Sequence changes in a minibinder against a tetratricopeptide repeat protein

A lone tryptophan, next to a tyrosine near the C-terminus, marked one end of the binding site on the target, a tetratricopeptide repeat-containing protein from Saccharopolyspora antimicrobica. The rest of this largely helical surface mixed phenylalanines and leucines with small polar and acidic residues. All structures were computed, and the effect of each change was inferred from the modelled interface rather than measured.

Target sequence: MQLEEVLASQLQTLGPRDPDTLATRHSLIFLRGLTGDADVAITELEELLTERIAVLGPASPVTLTTRHSLAFFRGQTGDVTGAVSELETVLAAQREIRGDRHPDTLATQQDLEYWRDLN

Starting binder sequence: MPSRFRAFGGGGSKRRSKKRREKRMRYFIHFLERWFRWFAKEFRGVEHALIYFREILREAMERMERR

The 67-residue binder initially engaged through its second helix. Its Tyr27 lay against target Phe72, Asp111, Tyr114 and Trp115, its Phe31, Leu32 and Trp35 surrounded target Phe30, and its Arg34 formed a salt bridge with target Asp111. Each mutant was built on, and compared with, the best binder so far, called the parent.

The first mutant carried Ile56His, and its predicted affinity was raised. In the binder's third helix, Ile56 had made no steady contact, whereas histidine packed against target Thr35. The pose shifted and binder Tyr52 reached target Leu31, so the benefit may have come from engaging this helix. The edit was kept.

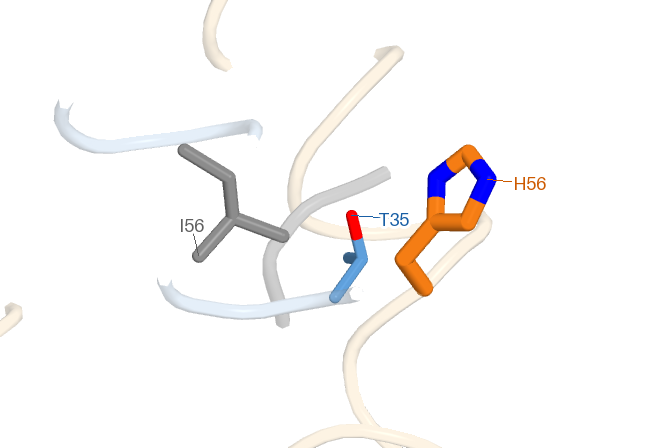
Ile56His beside target Thr35, with the old binder laid onto the new pose, the old side chain gray, the new one orange and target residues blue. In every panel, a dashed line is a polar contact in that particular model; the description keeps to bonds found in a majority of the models.

Predicted affinity after Arg24Val/Leu32Phe/Tyr52His was reduced. In the parent, these positions had touched target Tyr114, Phe30 with Leu34, and Leu31 with Thr35, respectively. The mutant could not be placed reliably, leaving the responsible edit unidentified.

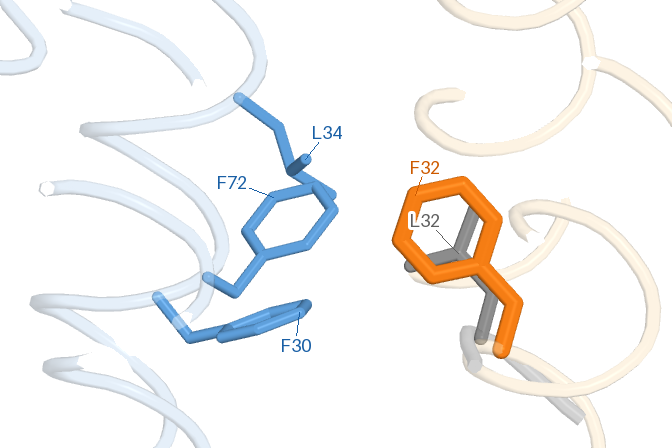
Leu32Phe with target Phe30, Leu34 and Phe72.

For Tyr27Lys/Glu42Lys, the binding outlook was likely negative. The edits removed the ring that hydrogen-bonded to target Trp115 and reversed a charge beside target Val62. No dependable pose emerged to show which mattered.

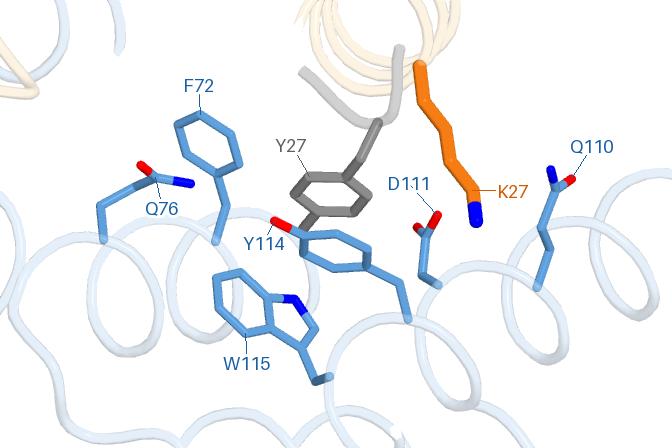
Tyr27Lys laid onto the parent's pose, among target Phe72, Asp111, Tyr114 and Trp115.

The Lys23Met/Ala60Arg mutant looked like a step backward in the model. Methionine could not retain the salt bridge from binder Lys23 to target Asp117, and arginine put bulk and charge where alanine had met target Leu34. Either might have explained why the placement became uncertain.

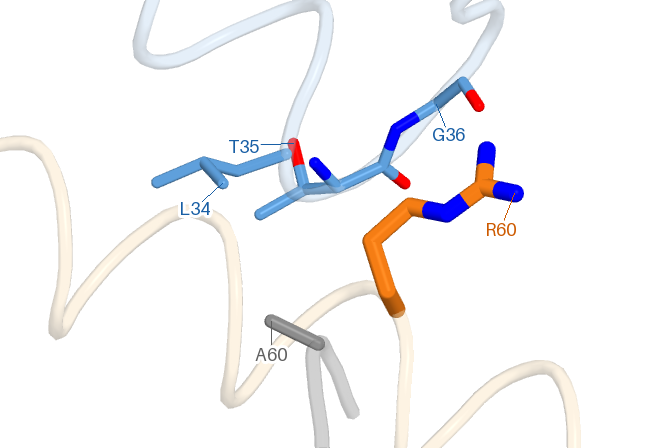
Ala60Arg laid onto the parent's pose, near target Leu34, Thr35 and Gly36.

The Phe31Val/Trp35Phe/Val46Gln mutant was predicted to bind more strongly. Binder Val31 kept target Phe72 but gave up Phe30 and His68, while binder Phe35 kept target Ser27 and Phe30 but left Leu31. Loop position 46 made no steady contact before or after. Smaller hydrophobic groups may have let the helix settle closer, as binder Trp38 now reached target Ala23. All three edits were carried forward.

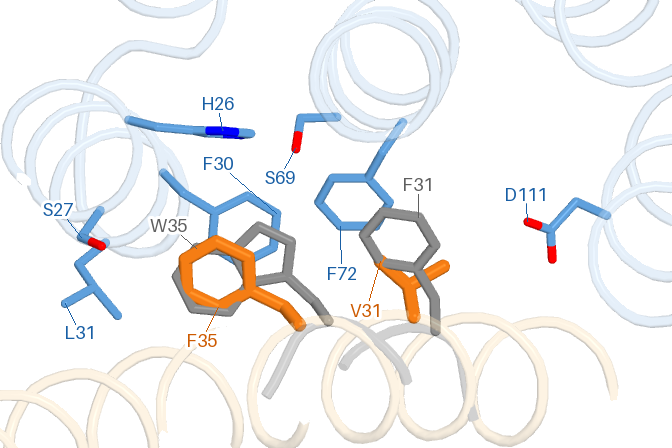
Trp35Phe and Phe31Val near target Ser27, Phe30, Leu31 and Phe72.

With Lys23Arg/Phe39Gln/Phe43Met, computed affinity rose above the parent's. Binder Arg23 stayed on target Tyr114. Binder Phe39 had packed against target Leu3 and Ser27, whereas glutamine hydrogen-bonded to that serine and the backbone of target Ala23. Binder Met43 traded target Leu3 and Ser27 for Ala23, retaining Thr24. An amide plausibly suited this partly polar patch better than a ring, although its effect was not isolated. This mutant became the parent.

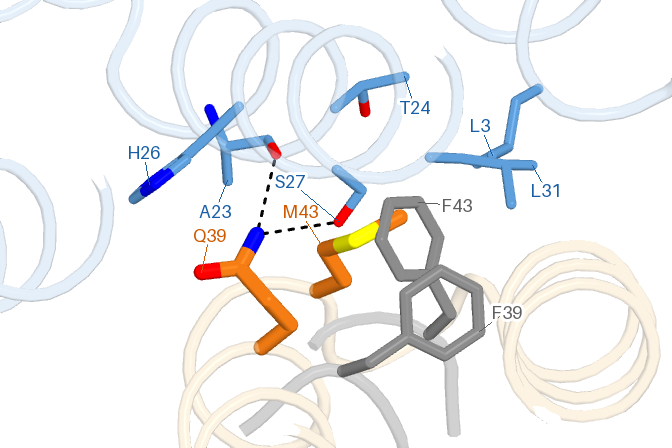
Phe43Met and Phe39Gln near target Leu3, Ala23, Thr24 and Ser27.

After Trp38Asp/Tyr52Leu, modelled affinity was essentially unchanged. Binder Asp38 lost tryptophan's contact with target His68 but hydrogen-bonded to target Thr65, and binder Arg34 took up the histidine, perhaps compensating. Leucine covered target Met1, Gln2 and Leu3 as tyrosine had. The parent was retained.

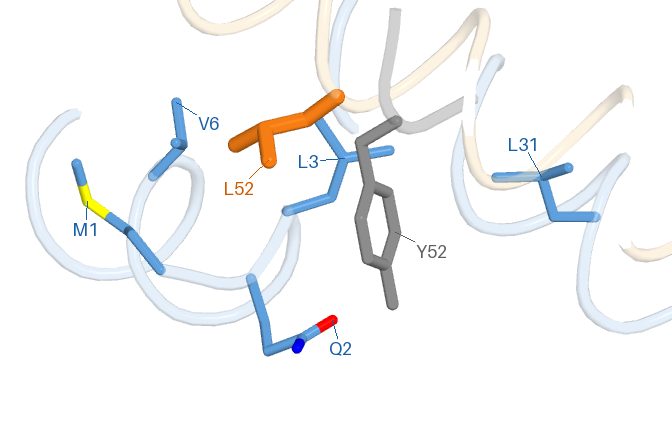
Tyr52Leu beside target Met1, Gln2 and Leu3.

The predicted outlook for Met43Ile/His56Asp was unfavorable. Binder Ile43 kept target Ala23 but lost Thr24, and binder Leu57 left target Phe30. Aspartate at 56 remained against target Leu31 and added Met1, hydrophobic neighbors that probably suited its charge poorly.

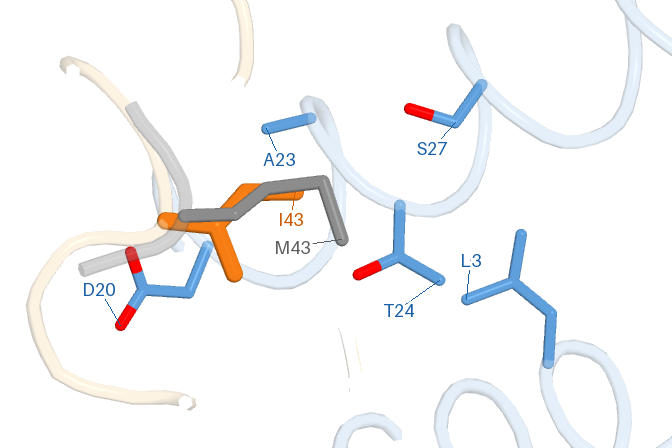
Met43Ile near target Ala23, Thr24 and Ser27.

Tyr27Arg/Phe28Tyr appeared to be a setback for predicted binding. Binder Arg27 formed a salt bridge with target Asp111 and still touched Tyr114, but lost Phe72 and Trp115. Binder Tyr28 kept target Phe72 and exchanged Gln76 for Leu34. The new charge pair apparently did not offset the combined changes.

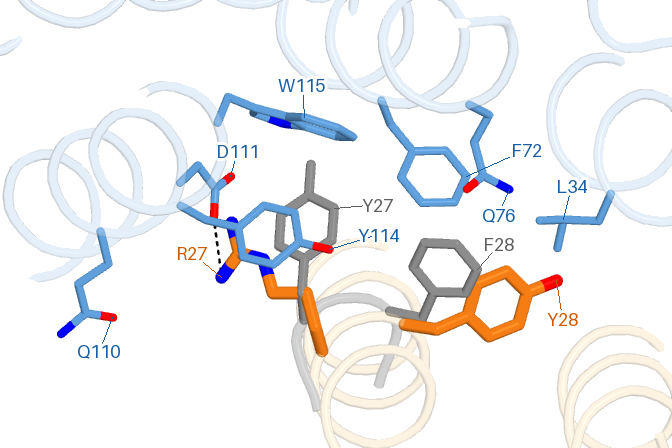
Tyr27Arg and Phe28Tyr among target Leu34, Phe72, Asp111, Tyr114 and Trp115.

The Arg24Lys/Tyr27Lys/Phe28Asn mutant was expected to bind about as strongly as the parent. Binder Lys24 only grazed target Tyr114, Lys27 kept that ring alone, and Asn28 held target Phe72 without Gln76. Binder Arg23 gained a salt bridge to target Asp117, but the contacts did not fully explain this tolerance. The edits were set aside.

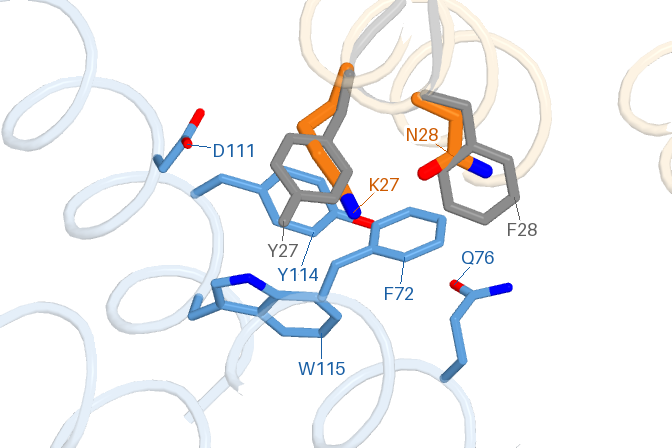
Tyr27Lys and Phe28Asn near target Phe72, Gln76, Tyr114 and Trp115.

Phe28Ile/Tyr52Leu raised the predicted affinity. Binder Ile28 retained target Phe72 while releasing Gln76, and Leu52 preserved tyrosine's contacts at the target's N-terminus. Binder Gln46 gained hydrogen bonds to target Gln10 and Asp20. Aliphatic groups thus seemed sufficient at both positions, possibly letting the loop seat better. Both edits were kept.

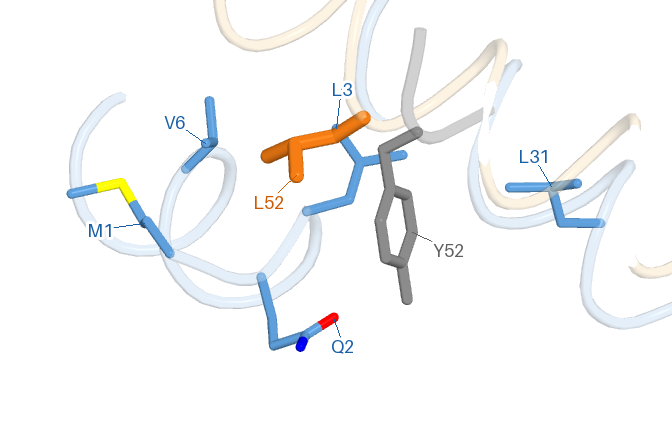
Tyr52Leu with target Met1, Gln2, Leu3 and Val6.

Computed affinity after Tyr27Phe/Phe53Met stayed about level. Binder Phe27 kept all of tyrosine's packing partners without the hydrogen bond to target Trp115, suggesting that the hydroxyl was dispensable. Binder Met53 held target Ser27 but lost Leu31. Neither edit was adopted.

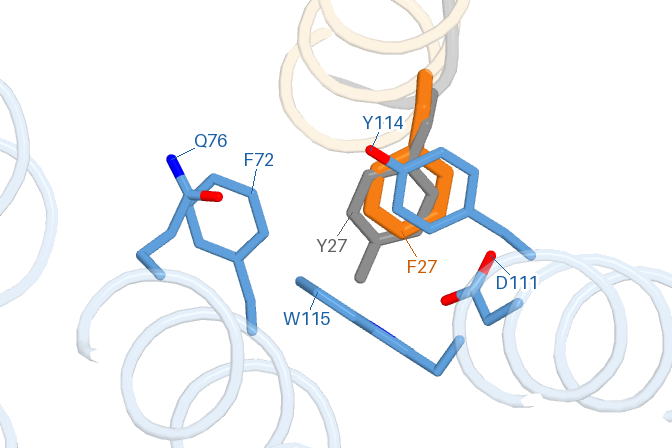
Tyr27Phe among target Phe72, Asp111, Tyr114 and Trp115.

For Arg23Glu/Ala60Arg, the binding forecast was negative. Binder Glu23 lost arginine's hydrogen bond to the backbone of target Tyr114 and scarcely reached that residue; nearby target Asp117 may have repelled it. Binder Arg60 added target Thr35 to its Leu34 contact. Both mutants containing Ala60Arg had fared worse, though neither isolated it.

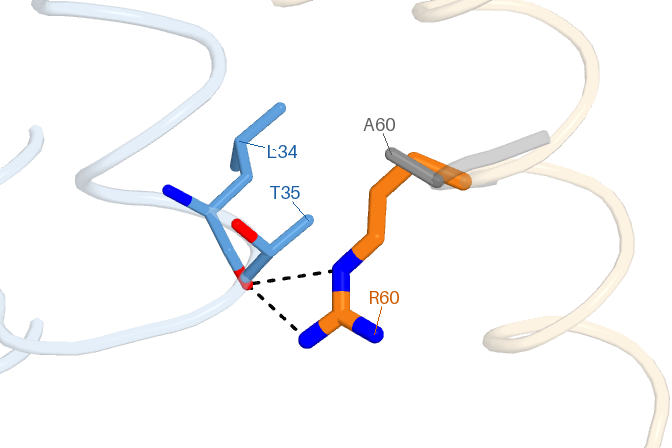
Ala60Arg beside target Leu34 and Thr35.

The Tyr27Ser/Phe53Tyr mutant looked like a large step backward in the predictions. Serine was presumably too short to span the target's aromatic cluster, and the edit at 53 added a hydroxyl to a ring that had rested on target Ser27 and Leu31. Without a credible pose, these effects could not be separated.

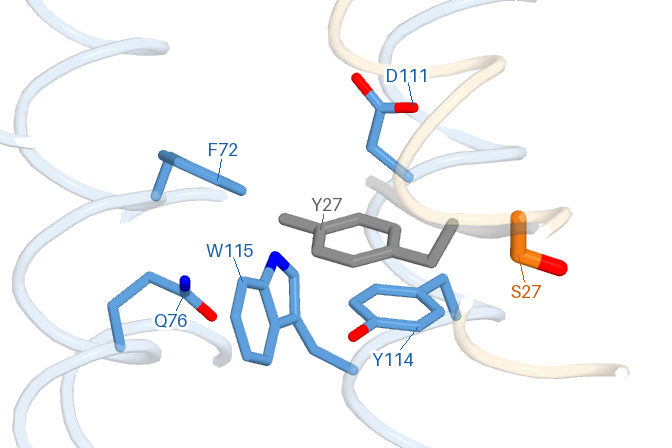
Tyr27Ser with target Phe72, Asp111, Tyr114 and Trp115.

The Leu32Ser/Ala49Thr mutant was predicted to bind more tightly. Binder Ser32 kept target Phe30 but released Leu34, while Thr49 brushed target Thr24 as well as Leu3 and Val6. Binder Val31 reached target Phe30, Ile28 reached target Gln76, and Tyr27 hydrogen-bonded to target Asp111, suggesting closer seating of the second helix. Both edits were retained.

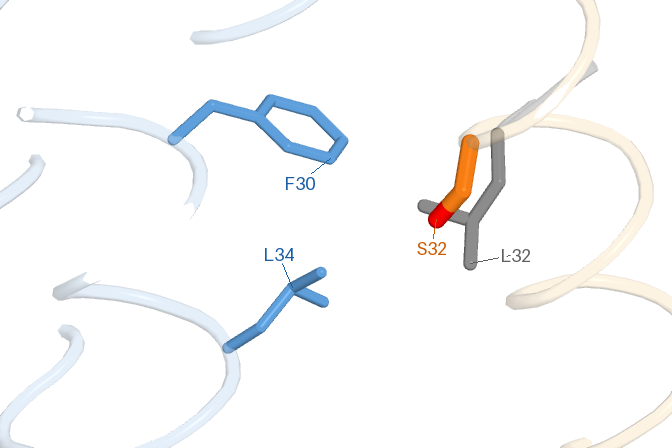
Leu32Ser beside target Phe30 and Leu34.

With Glu42Ala, predicted affinity was neither raised nor lowered appreciably. Glutamate had packed against target Val62, whereas alanine only skimmed it and target Asp20 and Ala23. This peripheral position apparently contributed little, and the parent stood.

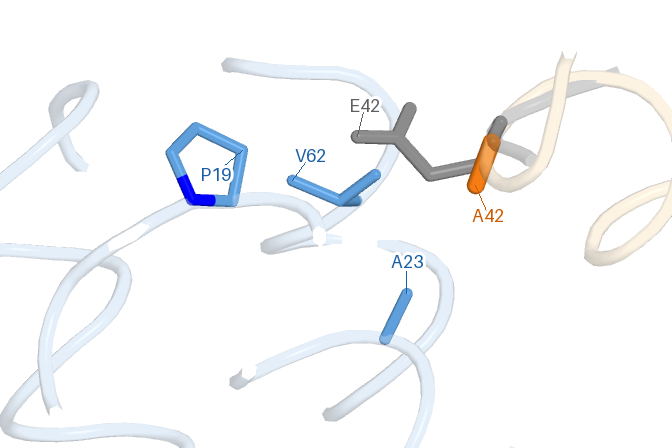
Glu42Ala near target Pro19, Ala23 and Val62.

The best design combined Ile56His, Phe31Val/Trp35Phe/Val46Gln, Lys23Arg/Phe39Gln/Phe43Met, Phe28Ile/Tyr52Leu and Leu32Ser/Ala49Thr. It had a confidently modelled interface and was predicted to bind far better than the starting design.

Final binder sequence: MPSRFRAFGGGGSKRRSKKRRERRMRYIIHVSERFFRWQAKEMRGQEHTLILFREHLREAMERMERR

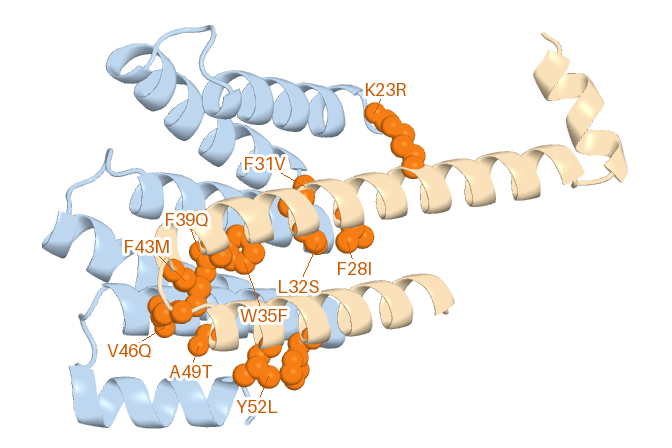
The final complex, with the target pale blue, the binder pale orange and side chains that differ from the start as orange spheres.

At the target's Tyr114 and Trp115, the predictions favored a ring at binder position 27, although lysine was tolerated in one combination, flanked by positive residues at 23 and 34 near target Asp117 and Asp111. Target Phe30 and Phe72 were best served by modest side chains at binder 28, 31 and 32, with phenylalanine at 35. The polar stretch of the target suited glutamines at binder 39 and 46, with methionine at 43 on target Ala23. Binder Leu52, Phe53, His56, Leu57 and Ala60 covered the target's N-terminus, Phe30, Leu31 and Leu34. The predictions argued against acids at binder 23 or 56, arginine at 27 or 60 and serine at 27, though each was seen only alongside other edits.